# Recognizing a helical face of a rubrerythrin domain

A tyrosine, with its flat ring and polar hydroxyl, stands among the helices of this site, which also presents hydrophobic side chains and several glutamates. The target is a rubrerythrin diiron-binding domain-containing protein from Nitrospinaceae, and its partner is a 66-residue minibinder.

Target sequence: MDTGEETKATIQARLRILNKSLVSEENSVQYYQTLMDNTPSDSGEKTGERRMYADLQTEEKKHVEVIRGMITHWENQLKAMD

Starting binder: SSEIERLLRVEVVPYNAAPGFLVGRVILGGIPLILLPQKKEPGVSDEEIARRIIEKAVAMAKDILN

All interfaces here are modelled, and the binding effects are computed from them rather than measured. Each variant is made from, and compared with, the incumbent, the best design so far. Edits always refer to the binder.

## 1. Ile64 to Asp

Changing Ile64 to Asp is predicted to weaken binding greatly. From the binder's second helix, isoleucine rests against target Ile17 and Lys20 and makes a backbone hydrogen bond to the latter. Aspartate only grazes Lys20, suggesting that an opposite charge is a poor substitute for packing here.

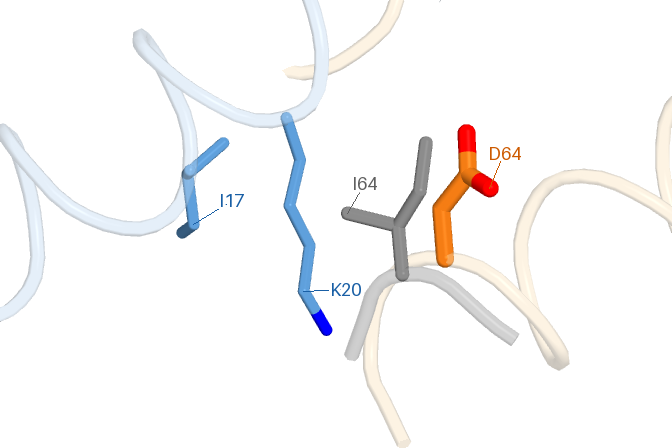
Ile64 to Asp beside target Ile17 and Lys20, with the old side chain gray, the new one orange and target residues blue. These views use one predicted model apiece and draw its polar contacts as dashes; the text counts only contacts that most of the models share.

## 2. Leu33 to Ser, Ile64 to Lys

Together, Leu33 to Ser and Ile64 to Lys are predicted to be neutral. Loop residue 33 trades contact with target Ser21 for a backbone hydrogen bond to His63, while Lys64 leaves target Ile17 and Lys20 for Ser21. New backbone bonds from binder Asp63 and Asn66 to Lys20 may offset the losses. The incumbent stays.

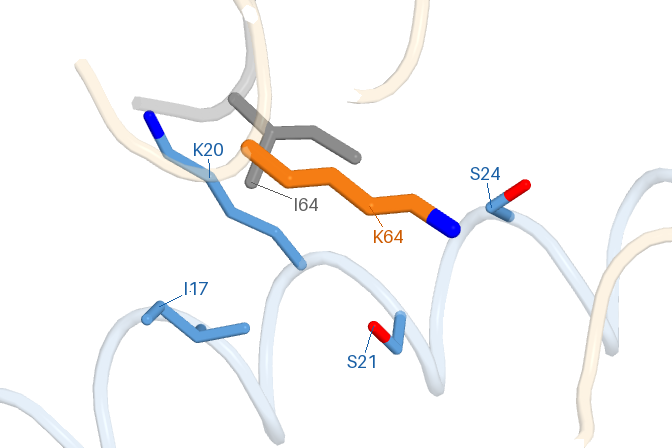
Ile64 to Lys near target Ile17, Lys20, Ser21 and Ser24.

## 3. Ala18 to Trp

For Ala18 to Trp, the predicted effect is strongly negative. The loop alanine sits against target Met52, whereas tryptophan lies over Gly44, Glu45 and Gly48. Binder Tyr15, Val23 and Leu35 also lose some packing, so the bulky ring probably displaces the surrounding interface.

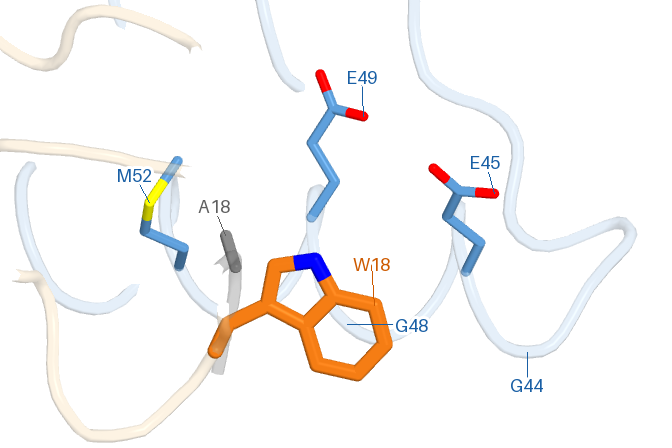
Ala18 to Trp with target Gly44, Glu45, Gly48 and Met52.

## 4. Tyr15 to Glu, Phe21 to Gln

The variant combining Tyr15 to Glu and Phe21 to Gln is predicted to bind far worse. Loop position 15 gives up target Met52 and Asp55, including a hydrogen bond, and may now repel the aspartate. On the second strand, Gln21 keeps target Met52 but loses Glu49. Binder Arg25 also loses its salt bridge, and gains elsewhere do not compensate. Either edit could be responsible.

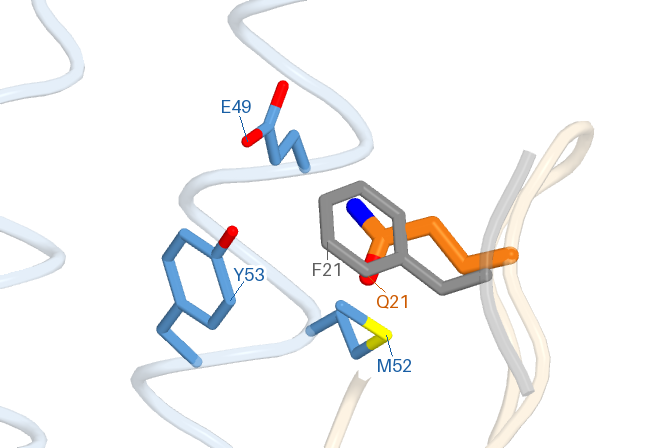
Phe21 to Gln beside target Glu49, Met52 and Tyr53.

## 5. Asn66 to Lys

Asn66 to Lys leaves predicted binding essentially unchanged. The terminal asparagine has no persistent partner, and lysine merely brushes target Lys20, so little is gained or lost. The starting design remains the incumbent.

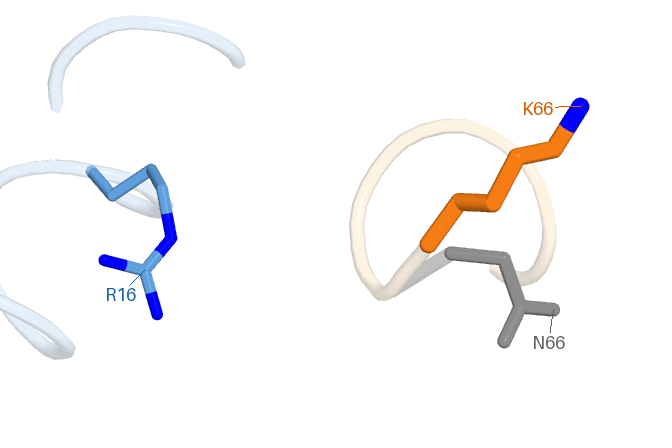
Asn66 to Lys with target Arg16.

## 6. Gly20 to Asp, Leu35 to Thr

Pairing Gly20 to Asp with Leu35 to Thr is predicted to strengthen binding. Both lie in loops. Threonine preserves leucine's packing and its backbone hydrogen bonds to target Tyr32 and Glu60, and adds side-chain bonds to both. Asp20 brings a like charge near target Glu45, where glycine had no contact. The hydroxyl seems the likelier source of the gain, though neither edit is tested alone. Both enter the incumbent.

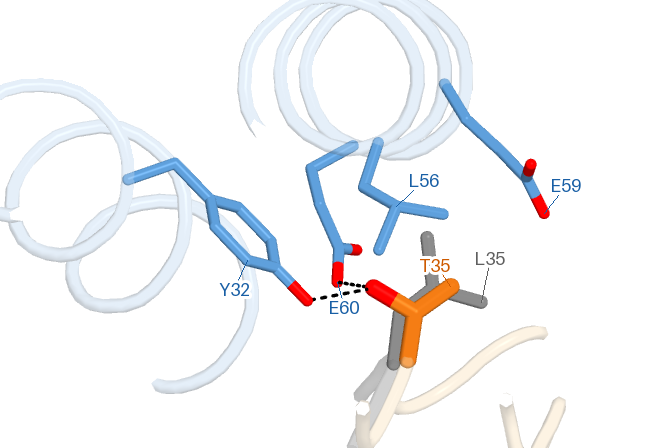
Leu35 to Thr among target Tyr32, Leu56, Glu59 and Glu60.

## 7. Ile64 to Trp

Ile64 to Trp is predicted to be deleterious. The ring lies along target Lys20, Ser21 and Ser24, abandoning Ile17 and the backbone bonds to Arg16 and Lys20. Binder Leu33 loses its own contact with Ser21, perhaps crowded out by the larger neighbor.

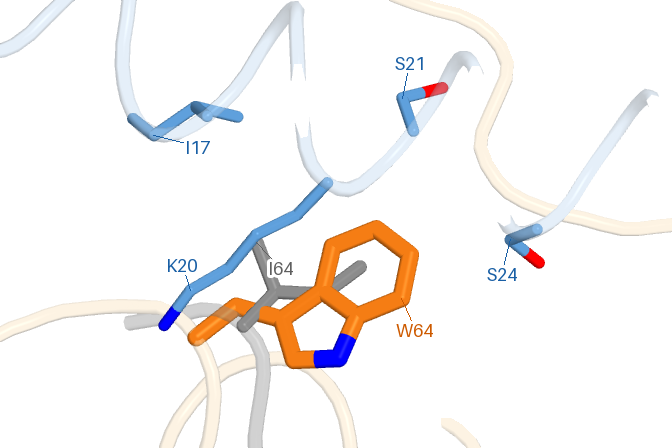
Ile64 to Trp near target Ile17, Lys20, Ser21 and Ser24.

## 8. Ala18 to Thr, Lys39 to His

With Ala18 to Thr and Lys39 to His, the design is predicted to bind much worse. Residue 18 shifts from target Met52 to Gly48, and residue 39, on the third strand, loses a salt bridge to target Glu45. Binder Tyr15 and Val23 lose packing as they do with Trp18, hinting at limited room, although the lost charge may also matter.

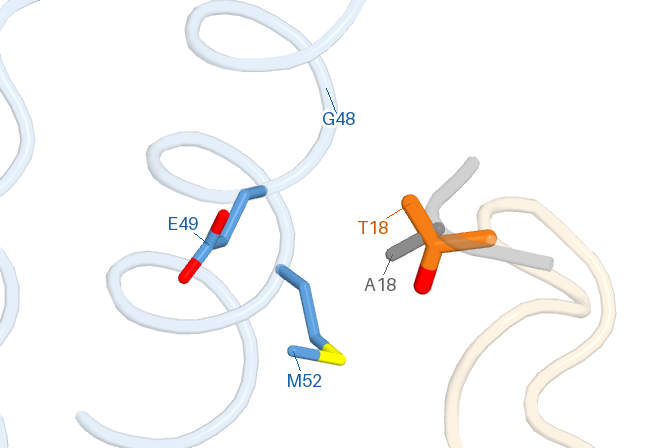
Ala18 to Thr beside target Gly48, Glu49 and Met52.

## 9. Ala17 to Ser, Pro37 to Val

The predicted effect of Ala17 to Ser with Pro37 to Val is negative. The loop serine engages target Gly48 and Arg51, which alanine only skims, and hydrogen-bonds to the Gly48 backbone. On the third strand, valine retains target Met52 but loses Tyr32 and Leu56. That loss plausibly outweighs the new bond.

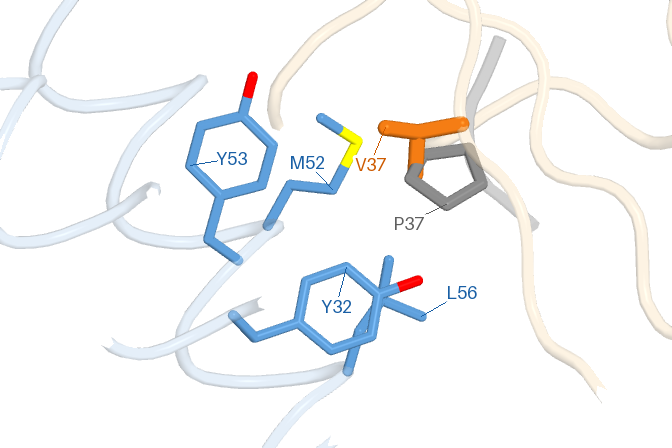
Pro37 to Val among target Tyr32, Met52, Tyr53 and Leu56.

## 10. Phe21 to Leu, Lys39 to Arg

Phe21 to Leu with Lys39 to Arg is predicted to weaken binding severely. In the incumbent, phenylalanine lies against target Glu49 and Met52, and lysine pairs with Glu45. The variant cannot be placed reliably on the target, so contacts cannot explain the result.

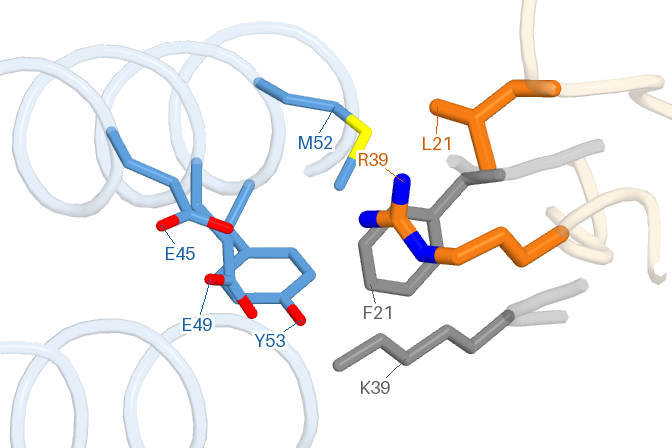
Phe21 to Leu and Lys39 to Arg with target Glu45, Glu49, Met52 and Tyr53.

## 11. Arg25 to Phe, Leu65 to Tyr

A variant carrying Arg25 to Phe and Leu65 to Tyr is predicted to bind worse. Strand residue 25 exchanges a salt bridge with target Glu59 for packing against Leu56, while helical residue 65 stays on target Ile17. The missing charge pair is a plausible cost, but binder Leu33 and Thr35 also lose contacts, which either ring might cause.

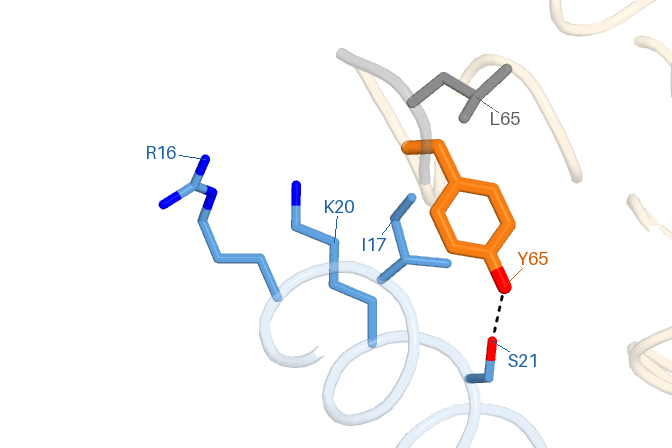
Leu65 to Tyr near target Arg16, Ile17, Lys20 and Ser21.

## 12. Ala17 to Leu, Leu33 to Asn

Ala17 to Leu and Leu33 to Asn are jointly predicted to be beneficial. Leu17 settles against target Arg51. Asn33 replaces packing against target Ser21 with a hydrogen bond, a natural match for a hydroxyl, and its backbone bond moves from target Ser24 to His63. Binder Ile31 and Ile34 gain contacts too. The credit cannot be divided, and both edits are carried forward.

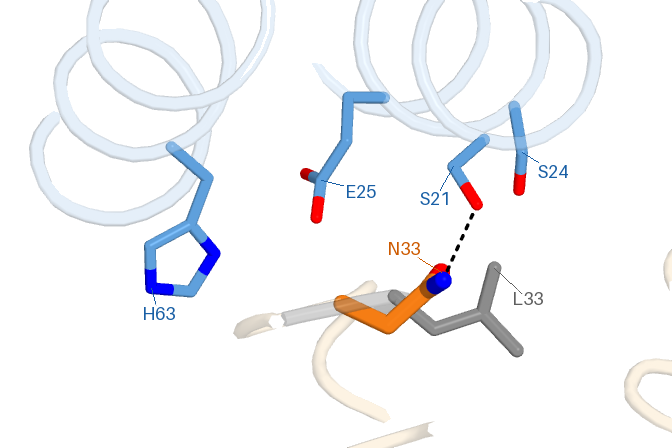
Leu33 to Asn among target Ser21, Ser24, Glu25 and His63.

## 13. Leu36 to Tyr, Pro37 to Ile

Combining Leu36 to Tyr with Pro37 to Ile is predicted to weaken binding. Strand residue 36 hardly reaches target Tyr32 in either form. Isoleucine meets target Tyr53 instead of Tyr32, Met52 and Leu56, and binder Lys39 loses its salt bridge. As with valine, a branched chain seems unable to reproduce the fit of proline's compact ring.

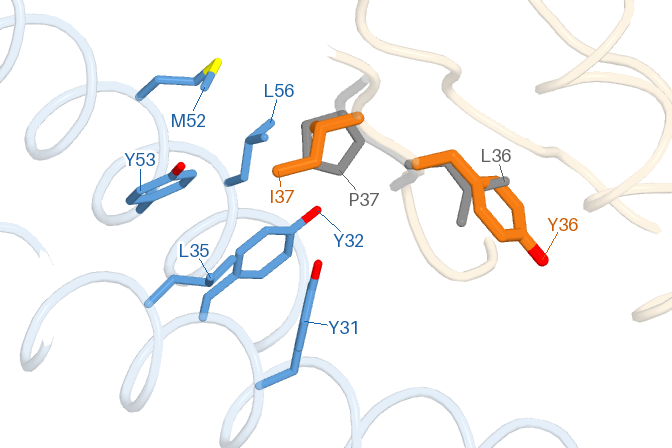
Pro37 to Ile and Leu36 to Tyr with target Tyr32, Met52, Tyr53 and Leu56.

## 14. Asn33 to Leu, Asn66 to Asp

For Asn33 to Leu with Asn66 to Asp, the predicted effect is negative. Leucine touches target Ser21 but forfeits the hydrogen bonds to it and to His63, and binder Ile31 and Ile34 lose packing. This supports a role for Asn33, with the caveat that residue 66 also loses a backbone bond to target Lys20.

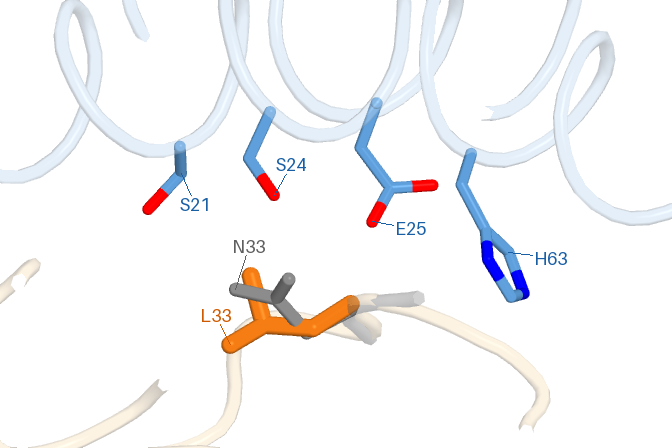
Asn33 to Leu among target Ser21, Ser24, Glu25 and His63.

## 15. Lys39 to Arg

Alone, Lys39 to Arg is predicted to be neutral. Arginine keeps the salt bridge to target Glu45 and adds Glu49, but nearby target Lys46 may cancel the benefit. The incumbent keeps lysine. This points to Phe21 to Leu as the likelier problem in variant 10, although the backgrounds differ.

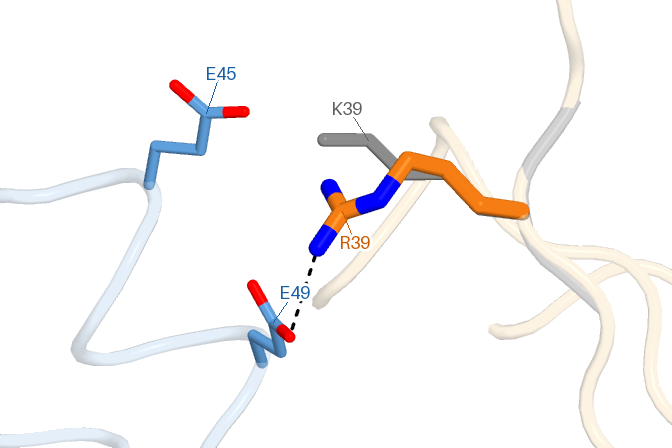
Lys39 to Arg beside target Glu45 and Glu49.

## 16. Ile34 to Pro

Ile34 to Pro is predicted to strengthen binding. Proline keeps the packing against target Ser24, Glu25 and Ser28 but, lacking an amide hydrogen, loses the backbone bond to Glu25. Binder Asn33 now bonds there instead of to His63. With other contacts both gained and lost, the benefit may come from a stiffer loop. The edit is kept.

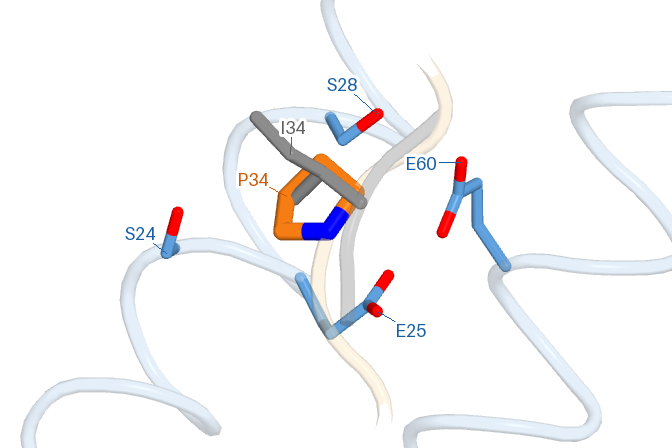
Ile34 to Pro with target Ser24, Glu25, Ser28 and Glu60.

## What the target asks of a binder

Variant 16 is the best overall and is predicted to bind far better than the start, with a confidently modelled interface. It carries Ala17 to Leu, Gly20 to Asp, Leu33 to Asn, Ile34 to Pro and Leu35 to Thr.

Final binder: SSEIERLLRVEVVPYNLAPDFLVGRVILGGIPNPTLPQKKEPGVSDEEIARRIIEKAVAMAKDILN

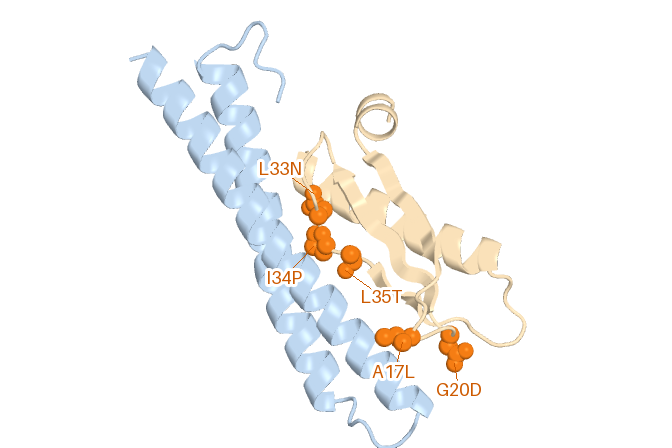
The final complex, with the target pale blue, the binder pale orange and side chains that differ from the start as orange spheres.

The predictions favor close-fitting cover over target Tyr32, Met52 and Leu56: aromatic binder residues at 15 and 21, a small alanine at 18 and proline at 37. Binder Ile64 and Leu65 supply aliphatic packing against target Ile17. They also favor an Asn33, Pro34, Thr35 loop, in which a rigid residue separates side chains that hydrogen-bond to target Ser21, Tyr32 and Glu60. Positive binder residues at 25 and 39 appear to suit the glutamates, though this preference, like several others, rests on paired edits.

The predictions argue against added bulk at binder position 18, aspartate or tryptophan at 64, branched replacements for Pro37 and removal of the aromatic rings beside target Met52.